User: Here is a chemical problem. One face of a protein offers greasy and aromatic patches, but acidic and basic side chains are scattered among them. A binder has to cover the grease without stranding its own charges or leaving the target's unanswered. The target is a putative toxin-antitoxin system toxin component, PIN family, from the PVC group.
The target's sequence: MRLVVDTNLIVSGLIWGGTPFQLLTRIECGQDILFVSRDMLLELQNVLNYPKIASVLARRHVSWDDLVRWAIEKSTLIVPKPLPNTVISEDPSDDKFLACAKACCADFLVSGDRHLLKLRVWERIPIVSASDYIKFKI
The starting binder, an 89-residue minibinder: MSKEEKKRKKKKKILGKILDLLIAAAEEASSDDDDDDDGGVTAIKFSENAEAREKLNELAALSSTPSSSALFRKLMKRFGFYDDYKRLQ

Predicted complex (target, then binder):
Amino acid sequence: MRLVVDTNLIVSGLIWGGTPFQLLTRIECGQDILFVSRDMLLELQNVLNYPKIASVLARRHVSWDDLVRWAIEKSTLIVPKPLPNTVISEDPSDDKFLACAKACCADFLVSGDRHLLKLRVWERIPIVSASDYIKFKI
Amino acid sequence: MSKEEKKRKKKKKILGKILDLLIAAAEEASSDDDDDDDGGVTAIKFSENAEAREKLNELAALSSTPSSSALFRKLMKRFGFYDDYKRLQ
Repeated sequence: MRLVVDTNLIVSGLIWGGTPFQLLTRIECGQDILFVSRDMLLELQNVLNYPKIASVLARRHVSWDDLVRWAIEKSTLIVPKPLPNTVISEDPSDDKFLACAKACCADFLVSGDRHLLKLRVWERIPIVSASDYIKFKI
Repeated sequence: MSKEEKKRKKKKKILGKILDLLIAAAEEASSDDDDDDDGGVTAIKFSENAEAREKLNELAALSSTPSSSALFRKLMKRFGFYDDYKRLQ
């Protein structure tokens, strides 16, 4: 499947595991294709440098740049057009996932964000949780 | 500035150059014409750009992890997910 994945979901899977990690395992094994944009990779870099996240990485002897390198190597970069209007008024920074999903003709946008999930479908792209996606593919 | 902050800044700079290279490659591949964009796909894999690969190797040289595949196995073992991963196979 062609996927766009919420940045916080990627971080959750890489650091804390669970269903988000099962999703990342599918990407690692080539079962799903992850699409990212520049803004998504920059957001990933910023989140991995938050003090709480950085301390978890340090305790586990994992550097933030290794995780970003994994994301770059296991994904396809897309250059999206800006959306003409704000879609997620509550958090306009989430529009970058919608823009990327539209640009790559994603099969799914996978997110844990309530504001994205409440759209259910946007421009024919289903927006689902990681657990719902994994249940669909199993 | 501290040694650690200089190293972090260097890594961020290399990452920025990788993204610039990948974006430039995607824009070049999507347009043979000078017309407005009304259908071109602007997608690029890191593995398809030799300059980006060289820069990513430069970033990896600042790290002890040799490859993304080794990194992911390391993450599985360090976070205790390896047995769960094996059960999903």
I'd like to go through mutations to it in turn, each made on the working design, meaning the best so far.

Reply: Good, with one caution: nobody has measured binding here, so the structures and every effect we discuss are computed predictions.

User: Round one: F to K at position 72, in the binder's third helix. Does it make this binder stickier to the target?

Reply: No, it is predicted to be much less sticky, so the working design stays as it is. F72 nestles against the target's F21, L24, T25, E28 and W70. K72 keeps only E28, now through a salt bridge. Probably one ionic pair can't repay the loss of so much greasy, aromatic contact.

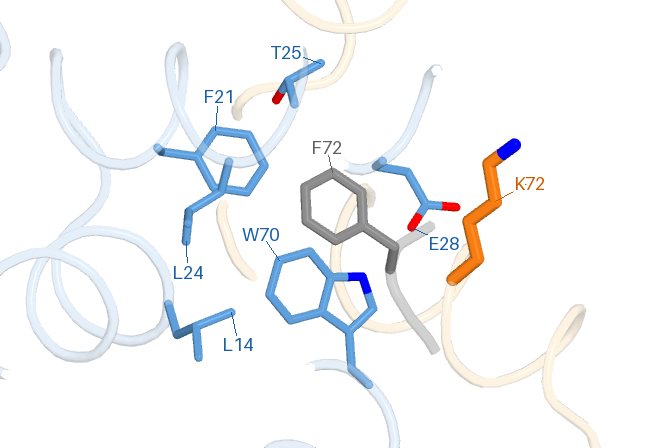
F to K at position 72, old side chain gray, new one orange, with target residues including F21, L24, E28 and W70 in blue. Throughout, dashed lines are the polar contacts of just the one model drawn; some don't hold up in repeat predictions, and the text doesn't count them.

User: Next round: Y to R at position 85, in the last helix. Would that help or hurt the interaction with the target?

Reply: Neither, really; the prediction is about level, and the working design is kept. Y85 touches the target's T25 and C29, while R85 has no steady contact. Elsewhere, the binder's F81 gains Q22 and its I44 loses L77. The tyrosine's contact seems to be worth little here.

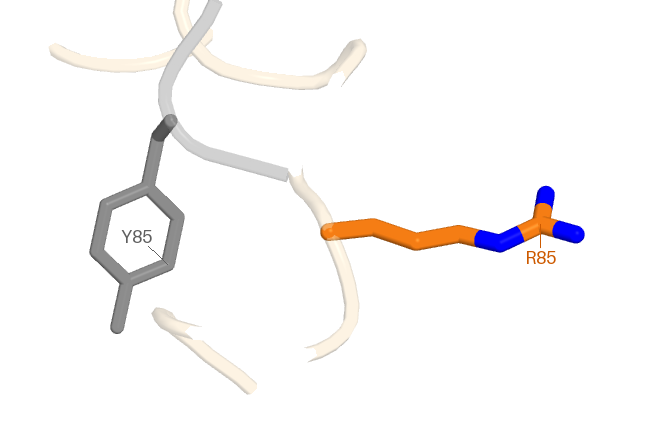
Y to R at position 85, with the old binder laid onto the new pose; no target residue is close enough to be drawn.

User: S to N at position 64, in the loop before the third helix. Relative to the working design, is that variant a tighter or a looser binder of the target?

Reply: Tighter, by prediction, so N64 is carried forward. The contacts don't say why: neither side chain holds the target steadily. Further off, the binder's F81 gains Q22 and its Y85 loses T25, which is hardly an explanation.

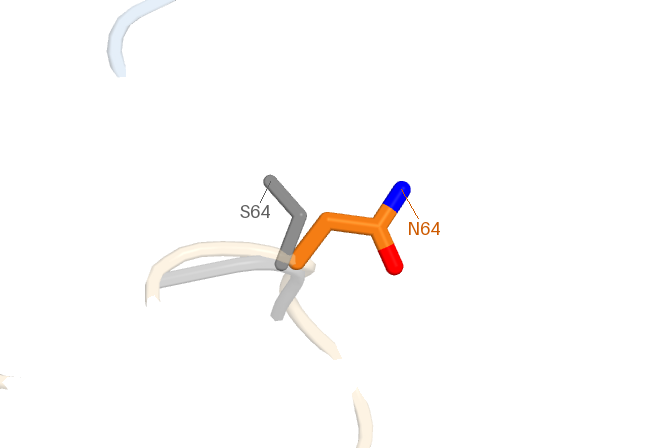
S to N at position 64; no target residue is close enough to be drawn.

User: Now two mutations at once: A to R at position 60, in the second helix, and Y to L at position 85. How does binding shift, if at all?

Reply: It shifts downward in the prediction, and neither change is kept. A60 sits against the target's R69. R60 still does, but that puts two positive charges close together, a likely drawback. L85 loses the tyrosine's contact with C29. Since the two came together, the blame can't be divided.

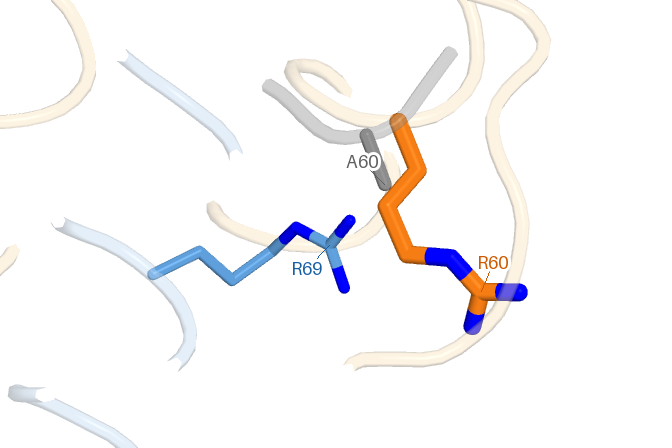
A to R at position 60, beside the target's R69.

User: L to E at position 19, in the first helix. Assuming that variant were built, would it beat the working design at binding the target?

Reply: Probably not; it is predicted to fall short, so L19 stays. The leucine lies against the target's R38, L41 and L42. E19 forms a salt bridge with R38 and keeps L41, but lets go of L42. Putting a charge beside two leucines probably costs more than the new ion pair returns.

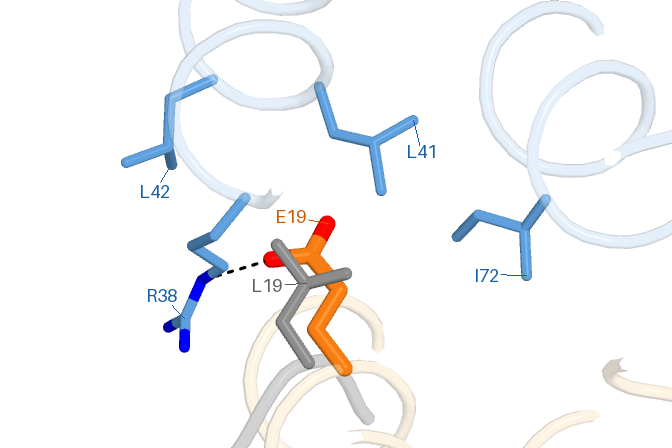
L to E at position 19, with the target's R38, L41, L42 and I72.

User: I'm deciding whether to order the variant with R to L at position 8, near the start of the first helix. Does it bind better or worse than the working design?

Reply: Worse; binding is predicted to drop, and R8 remains. Both side chains rest on the target's W64, so the contacts alone don't explain it. One possibility is that this spot favors a polar side chain, which leucine isn't.

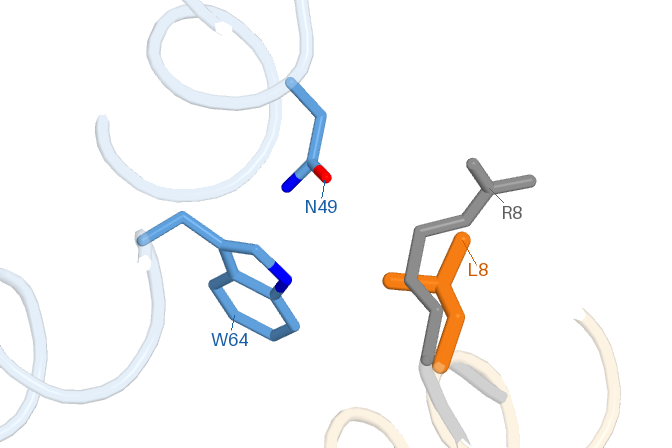
R to L at position 8, with the target's N49 and W64.

User: L to V at position 59, in the second helix. Is the binder stickier with it?

Reply: No, far less sticky, according to the prediction, and L59 is retained. Valine still touches the target's D65, as leucine does. Two contacts vanish elsewhere: the binder's I44 from L77 and its A60 from R69. The shorter side chain may fill the space less well, though the drop looks bigger than these contacts explain.

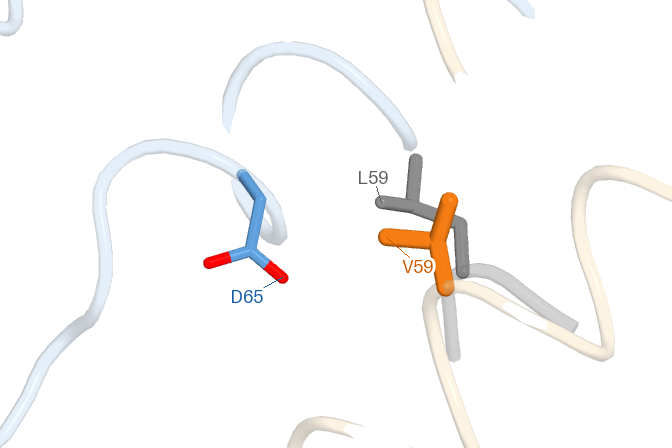
L to V at position 59, with the target's D65.

User: L to T at position 56, one helical turn earlier. Help or hurt?

Reply: Hurt, the model predicts, so L56 stays. Both residues lie on the target's R69, but threonine is smaller and more polar, probably a poorer cover. Around it, the binder's L19 swaps R38 and L42 for I72, and A60 loses R69. A new hydrogen bond from the binder's S69 to the target's K74 evidently doesn't make up for it.

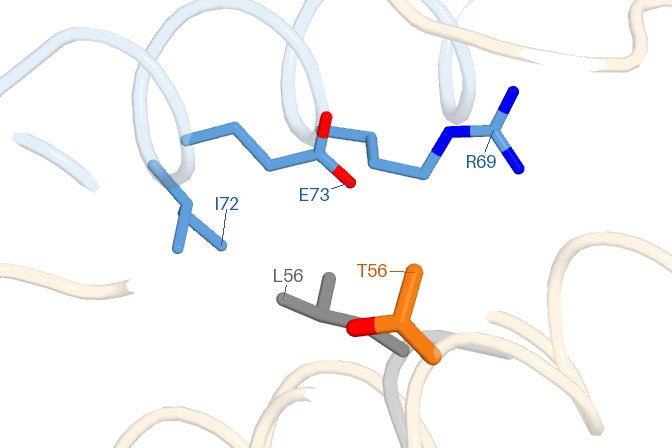
L to T at position 56, with the target's R69, I72 and E73.

User: A to V at position 43, in the loop that runs along a target strand. Tighter or looser than the working design?

Reply: Looser, by prediction, and A43 is kept. Alanine just grazes the target's T76, L77 and I78, whereas valine settles on T76. More contact with a weaker forecast suggests that the added bulk fits poorly.

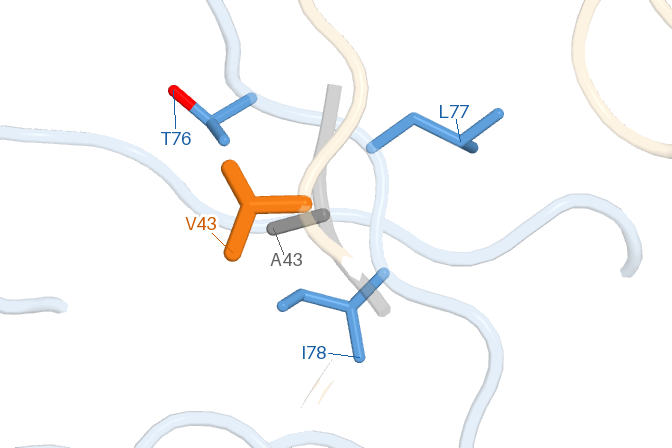
A to V at position 43, with the target's T76, L77 and I78.

User: Same position, A to L at 43. Could you tell me how binding shifts, if at all?

Reply: Downward again, in the prediction, so the alanine survives. L43 reaches the target's F35, T76 and I78, yet the binder's K12 loses Q45 and its L19 loses R38. As with valine, size is the likely trouble.

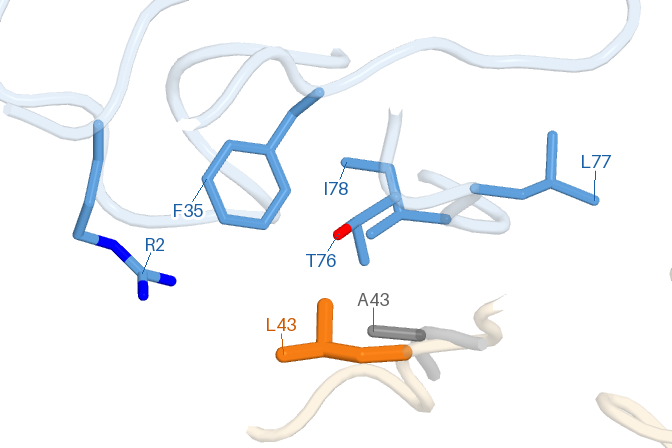
A to L at position 43, with target residues including F35, T76, L77 and I78.

User: One residue along, I to Y at position 44. If it were built, would it beat the working design?

Reply: Probably not; the prediction has it falling short, and I44 stays. The backbone hydrogen bonds with the target's L77 survive, but the isoleucine side chain also lies against L77, and tyrosine's doesn't. Losing that greasy contact is a plausible reason.

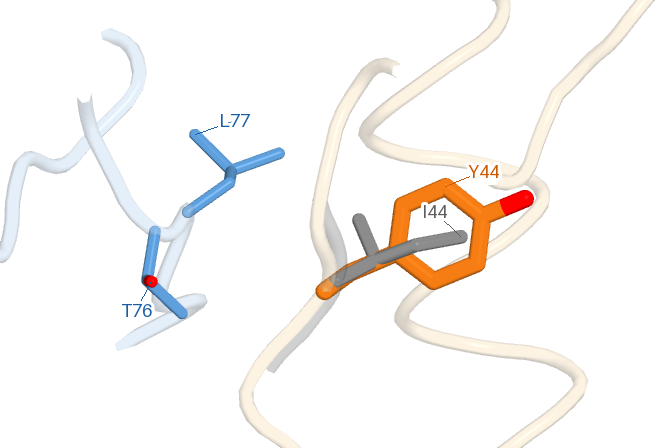
I to Y at position 44, with the target's T76 and L77.

User: Two together: R to Q at position 8 and E to S at position 27, both in the first helix. Better or worse than the working design?

Reply: Neither; it's predicted to be about the same, so the working design is unchanged. Q8 trades packing on the target's W64 for a hydrogen bond to it. S27 gives up E27's faint brush with V79. Glutamine is polar, which would fit the idea that position 8 dislikes grease, but the paired change leaves that unproven.

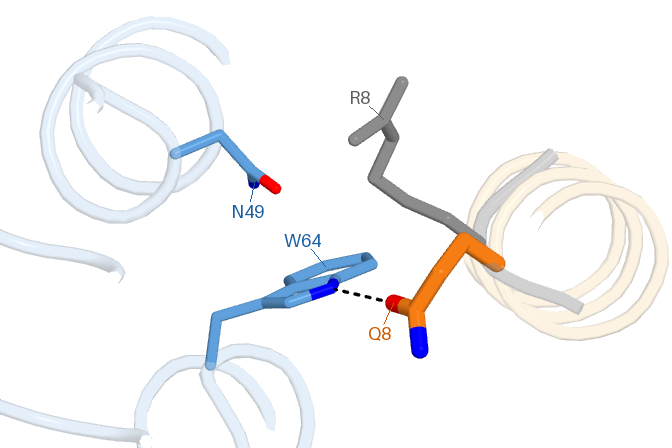
R to Q at position 8, with the target's N49 and W64.

User: Another pair: K to H at position 11, in the first helix, and L to Y at position 56. Does this make the binder stickier?

Reply: No, much less sticky in the prediction; both originals stay. K11 lies on the target's W64 and D65 and forms a salt bridge with D65. H11 keeps the touch but has a hydrogen bond instead. Y56 actually gains, with hydrogen bonds to R69 and E73. The large drop can't be assigned to either mutation, and the added contacts clearly don't foretell it.

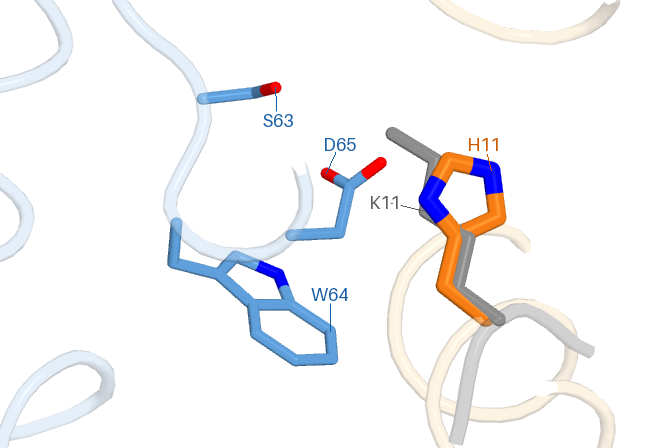
K to H at position 11, with the target's S63, W64 and D65.

User: I to V at position 44 with M to F at position 76, the latter in the third helix. Would the pair help or hurt?

Reply: Hurt, by prediction, and neither is adopted. V44 keeps the backbone hydrogen bonds with the target's L77 but loses the side-chain contact, as tyrosine did. F76 stays on F21, just like M76. That makes position 44 a natural suspect, but the pair doesn't isolate it.

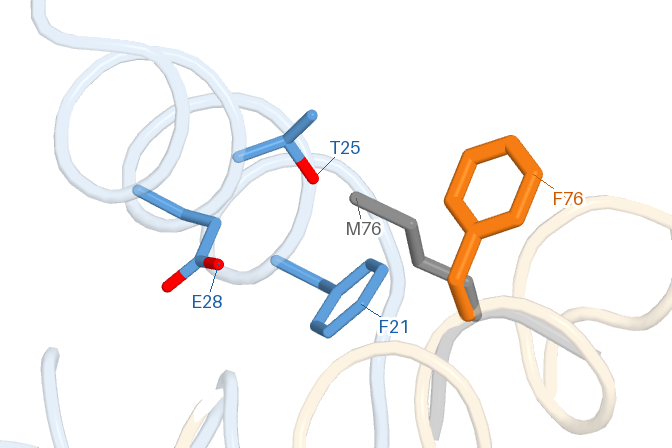
M to F at position 76, with the target's F21, T25 and E28.

User: K to F at position 11 plus R to A at position 78, near the end of the third helix. Tighter or looser?

Reply: Looser, the prediction says, so K11 and R78 remain. F11 spreads over the target's Q45, W64, D65, V68 and R69 but gives up the salt bridge with D65, which the binder's K7 takes over. A78 drops R78's contact with the target's R60, a neighbor of like charge. Nearby, K12, L15 and L19 each lose a contact. The separate effects can't be told apart.

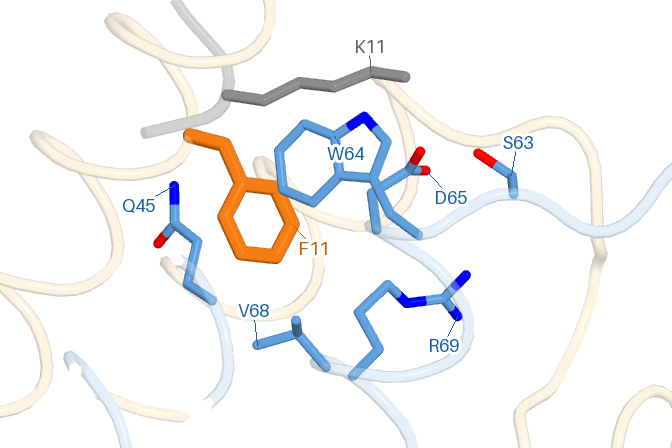
K to F at position 11, with target residues including W64, D65, V68 and R69.

User: I to V at position 23, late in the first helix. How does binding shift, if at all?

Reply: It shifts upward, by prediction, and V23 joins N64 in the working design. I23 touches the target's R38 and V79; the slightly smaller valine holds steadily only to R38. A lost contact doesn't explain a gain, so the reason stays open.

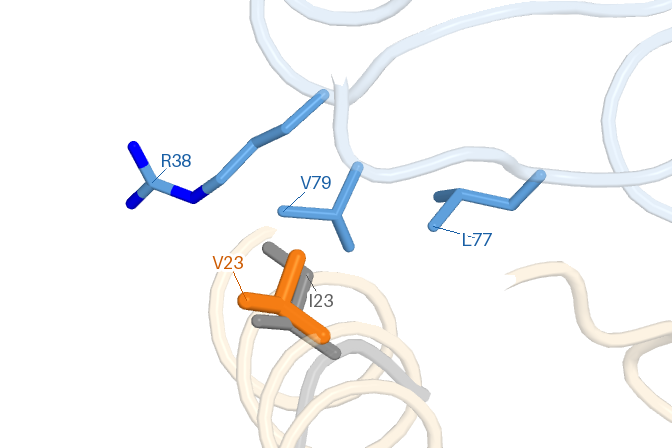
I to V at position 23, with the target's R38, L77 and V79.

User: L to Y at position 75, in the third helix. Built, would it beat the working design?

Reply: Probably not; it is expected to fall short, and L75 stays. Leucine sits on the target's F21. Tyrosine leaves it for V62 and D66, with a hydrogen bond to D66. Meanwhile the binder's K74 loses its hydrogen bonds to the backbone of R60 and H61. The larger, more polar ring probably disturbs its surroundings more than its new bond repays.

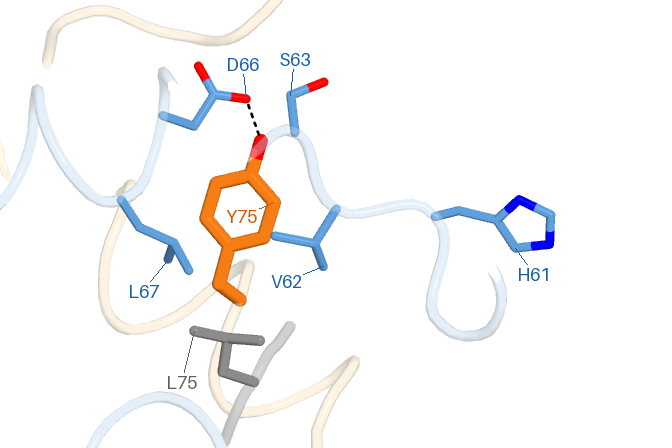
L to Y at position 75, with the old binder laid onto the new pose and target residues including H61, V62 and D66.

User: S to L at position 63, in the loop before the third helix. Better or worse than the working design?

Reply: Worse; binding is predicted to drop sharply, so S63 is kept. The serine hydrogen-bonds to the target's D66. Leucine can't, and lies on D65 and R69 instead. A greasy side chain among charged ones is a likely mismatch. The binder's K74 also loses its two backbone partners here.

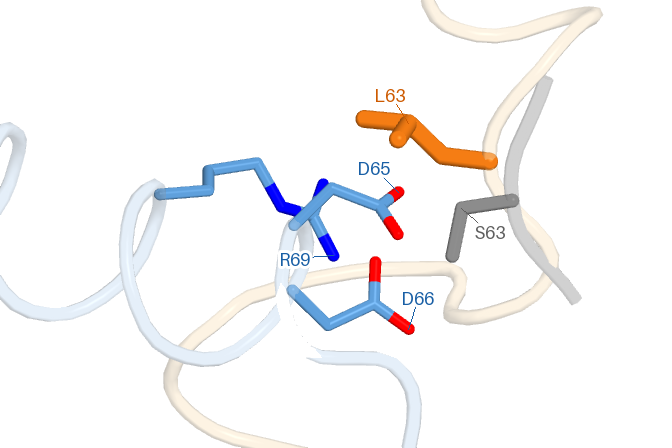
S to L at position 63, with the target's D65, D66 and R69.

User: Two loop mutations: F to Y at position 46 and T to Y at position 65. Is the binder stickier with both?

Reply: Yes, stickier, by prediction, and both are carried forward. Y46 keeps the target's E73 but lets go of I72. T65's side chain hydrogen-bonds to D66; Y65 instead lies against V62 and D66, while its backbone bonds to D66 and R69. The binder's N64 now reaches the backbone of H61 too. Broader contact from Y65 may help, but the credit belongs to the pair.

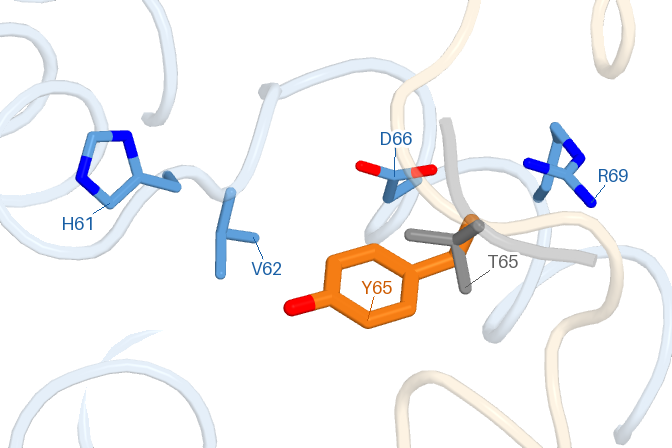
T to Y at position 65, with the target's H61, V62, D66 and R69.

User: Where does that leave the working design?

Reply: The design from that round is the overall best. It carries V23, Y46, N64 and Y65, and is predicted to bind far better than the start.
The final sequence: MSKEEKKRKKKKKILGKILDLLVAAAEEASSDDDDDDDGGVTAIKYSENAEAREKLNELAALSNYPSSSALFRKLMKRFGFYDDYKRLQ

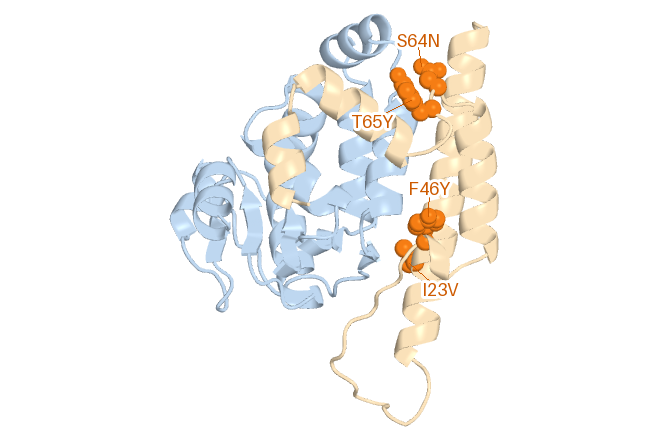
The whole final complex, target pale blue and binder pale orange, with the side chains that differ from the start as orange spheres.

User: So what does this target want from a binder?

Reply: The predictions favor grease where the target is greasy. Keep an aromatic at 72 for the pocket around F21, L24 and W70, and leucines at 19, 56, 59 and 75. Charge fails at 72 and 19, even with a salt bridge, and trimming 59 to valine costs dearly.

Near the target's acidic D65 and D66, they favor a small polar residue at 63, not leucine. K11 pairs with D65 and is worth keeping, though both its replacements were tested alongside other mutations. At position 8, arginine looks better than leucine, and glutamine may serve.

Along the strand at T76 to I78, keep 43 small and 44 isoleucine; valine at 44 was tried only in a pair. Position 23 prefers valine, and 64 asparagine, for reasons the contacts don't reveal. Tyrosines at 46 and 65 are favored as a pair. Position 85 tolerates arginine.

Above all, avoid judging a mutation by the contacts it adds: several gained some and were still predicted to bind worse.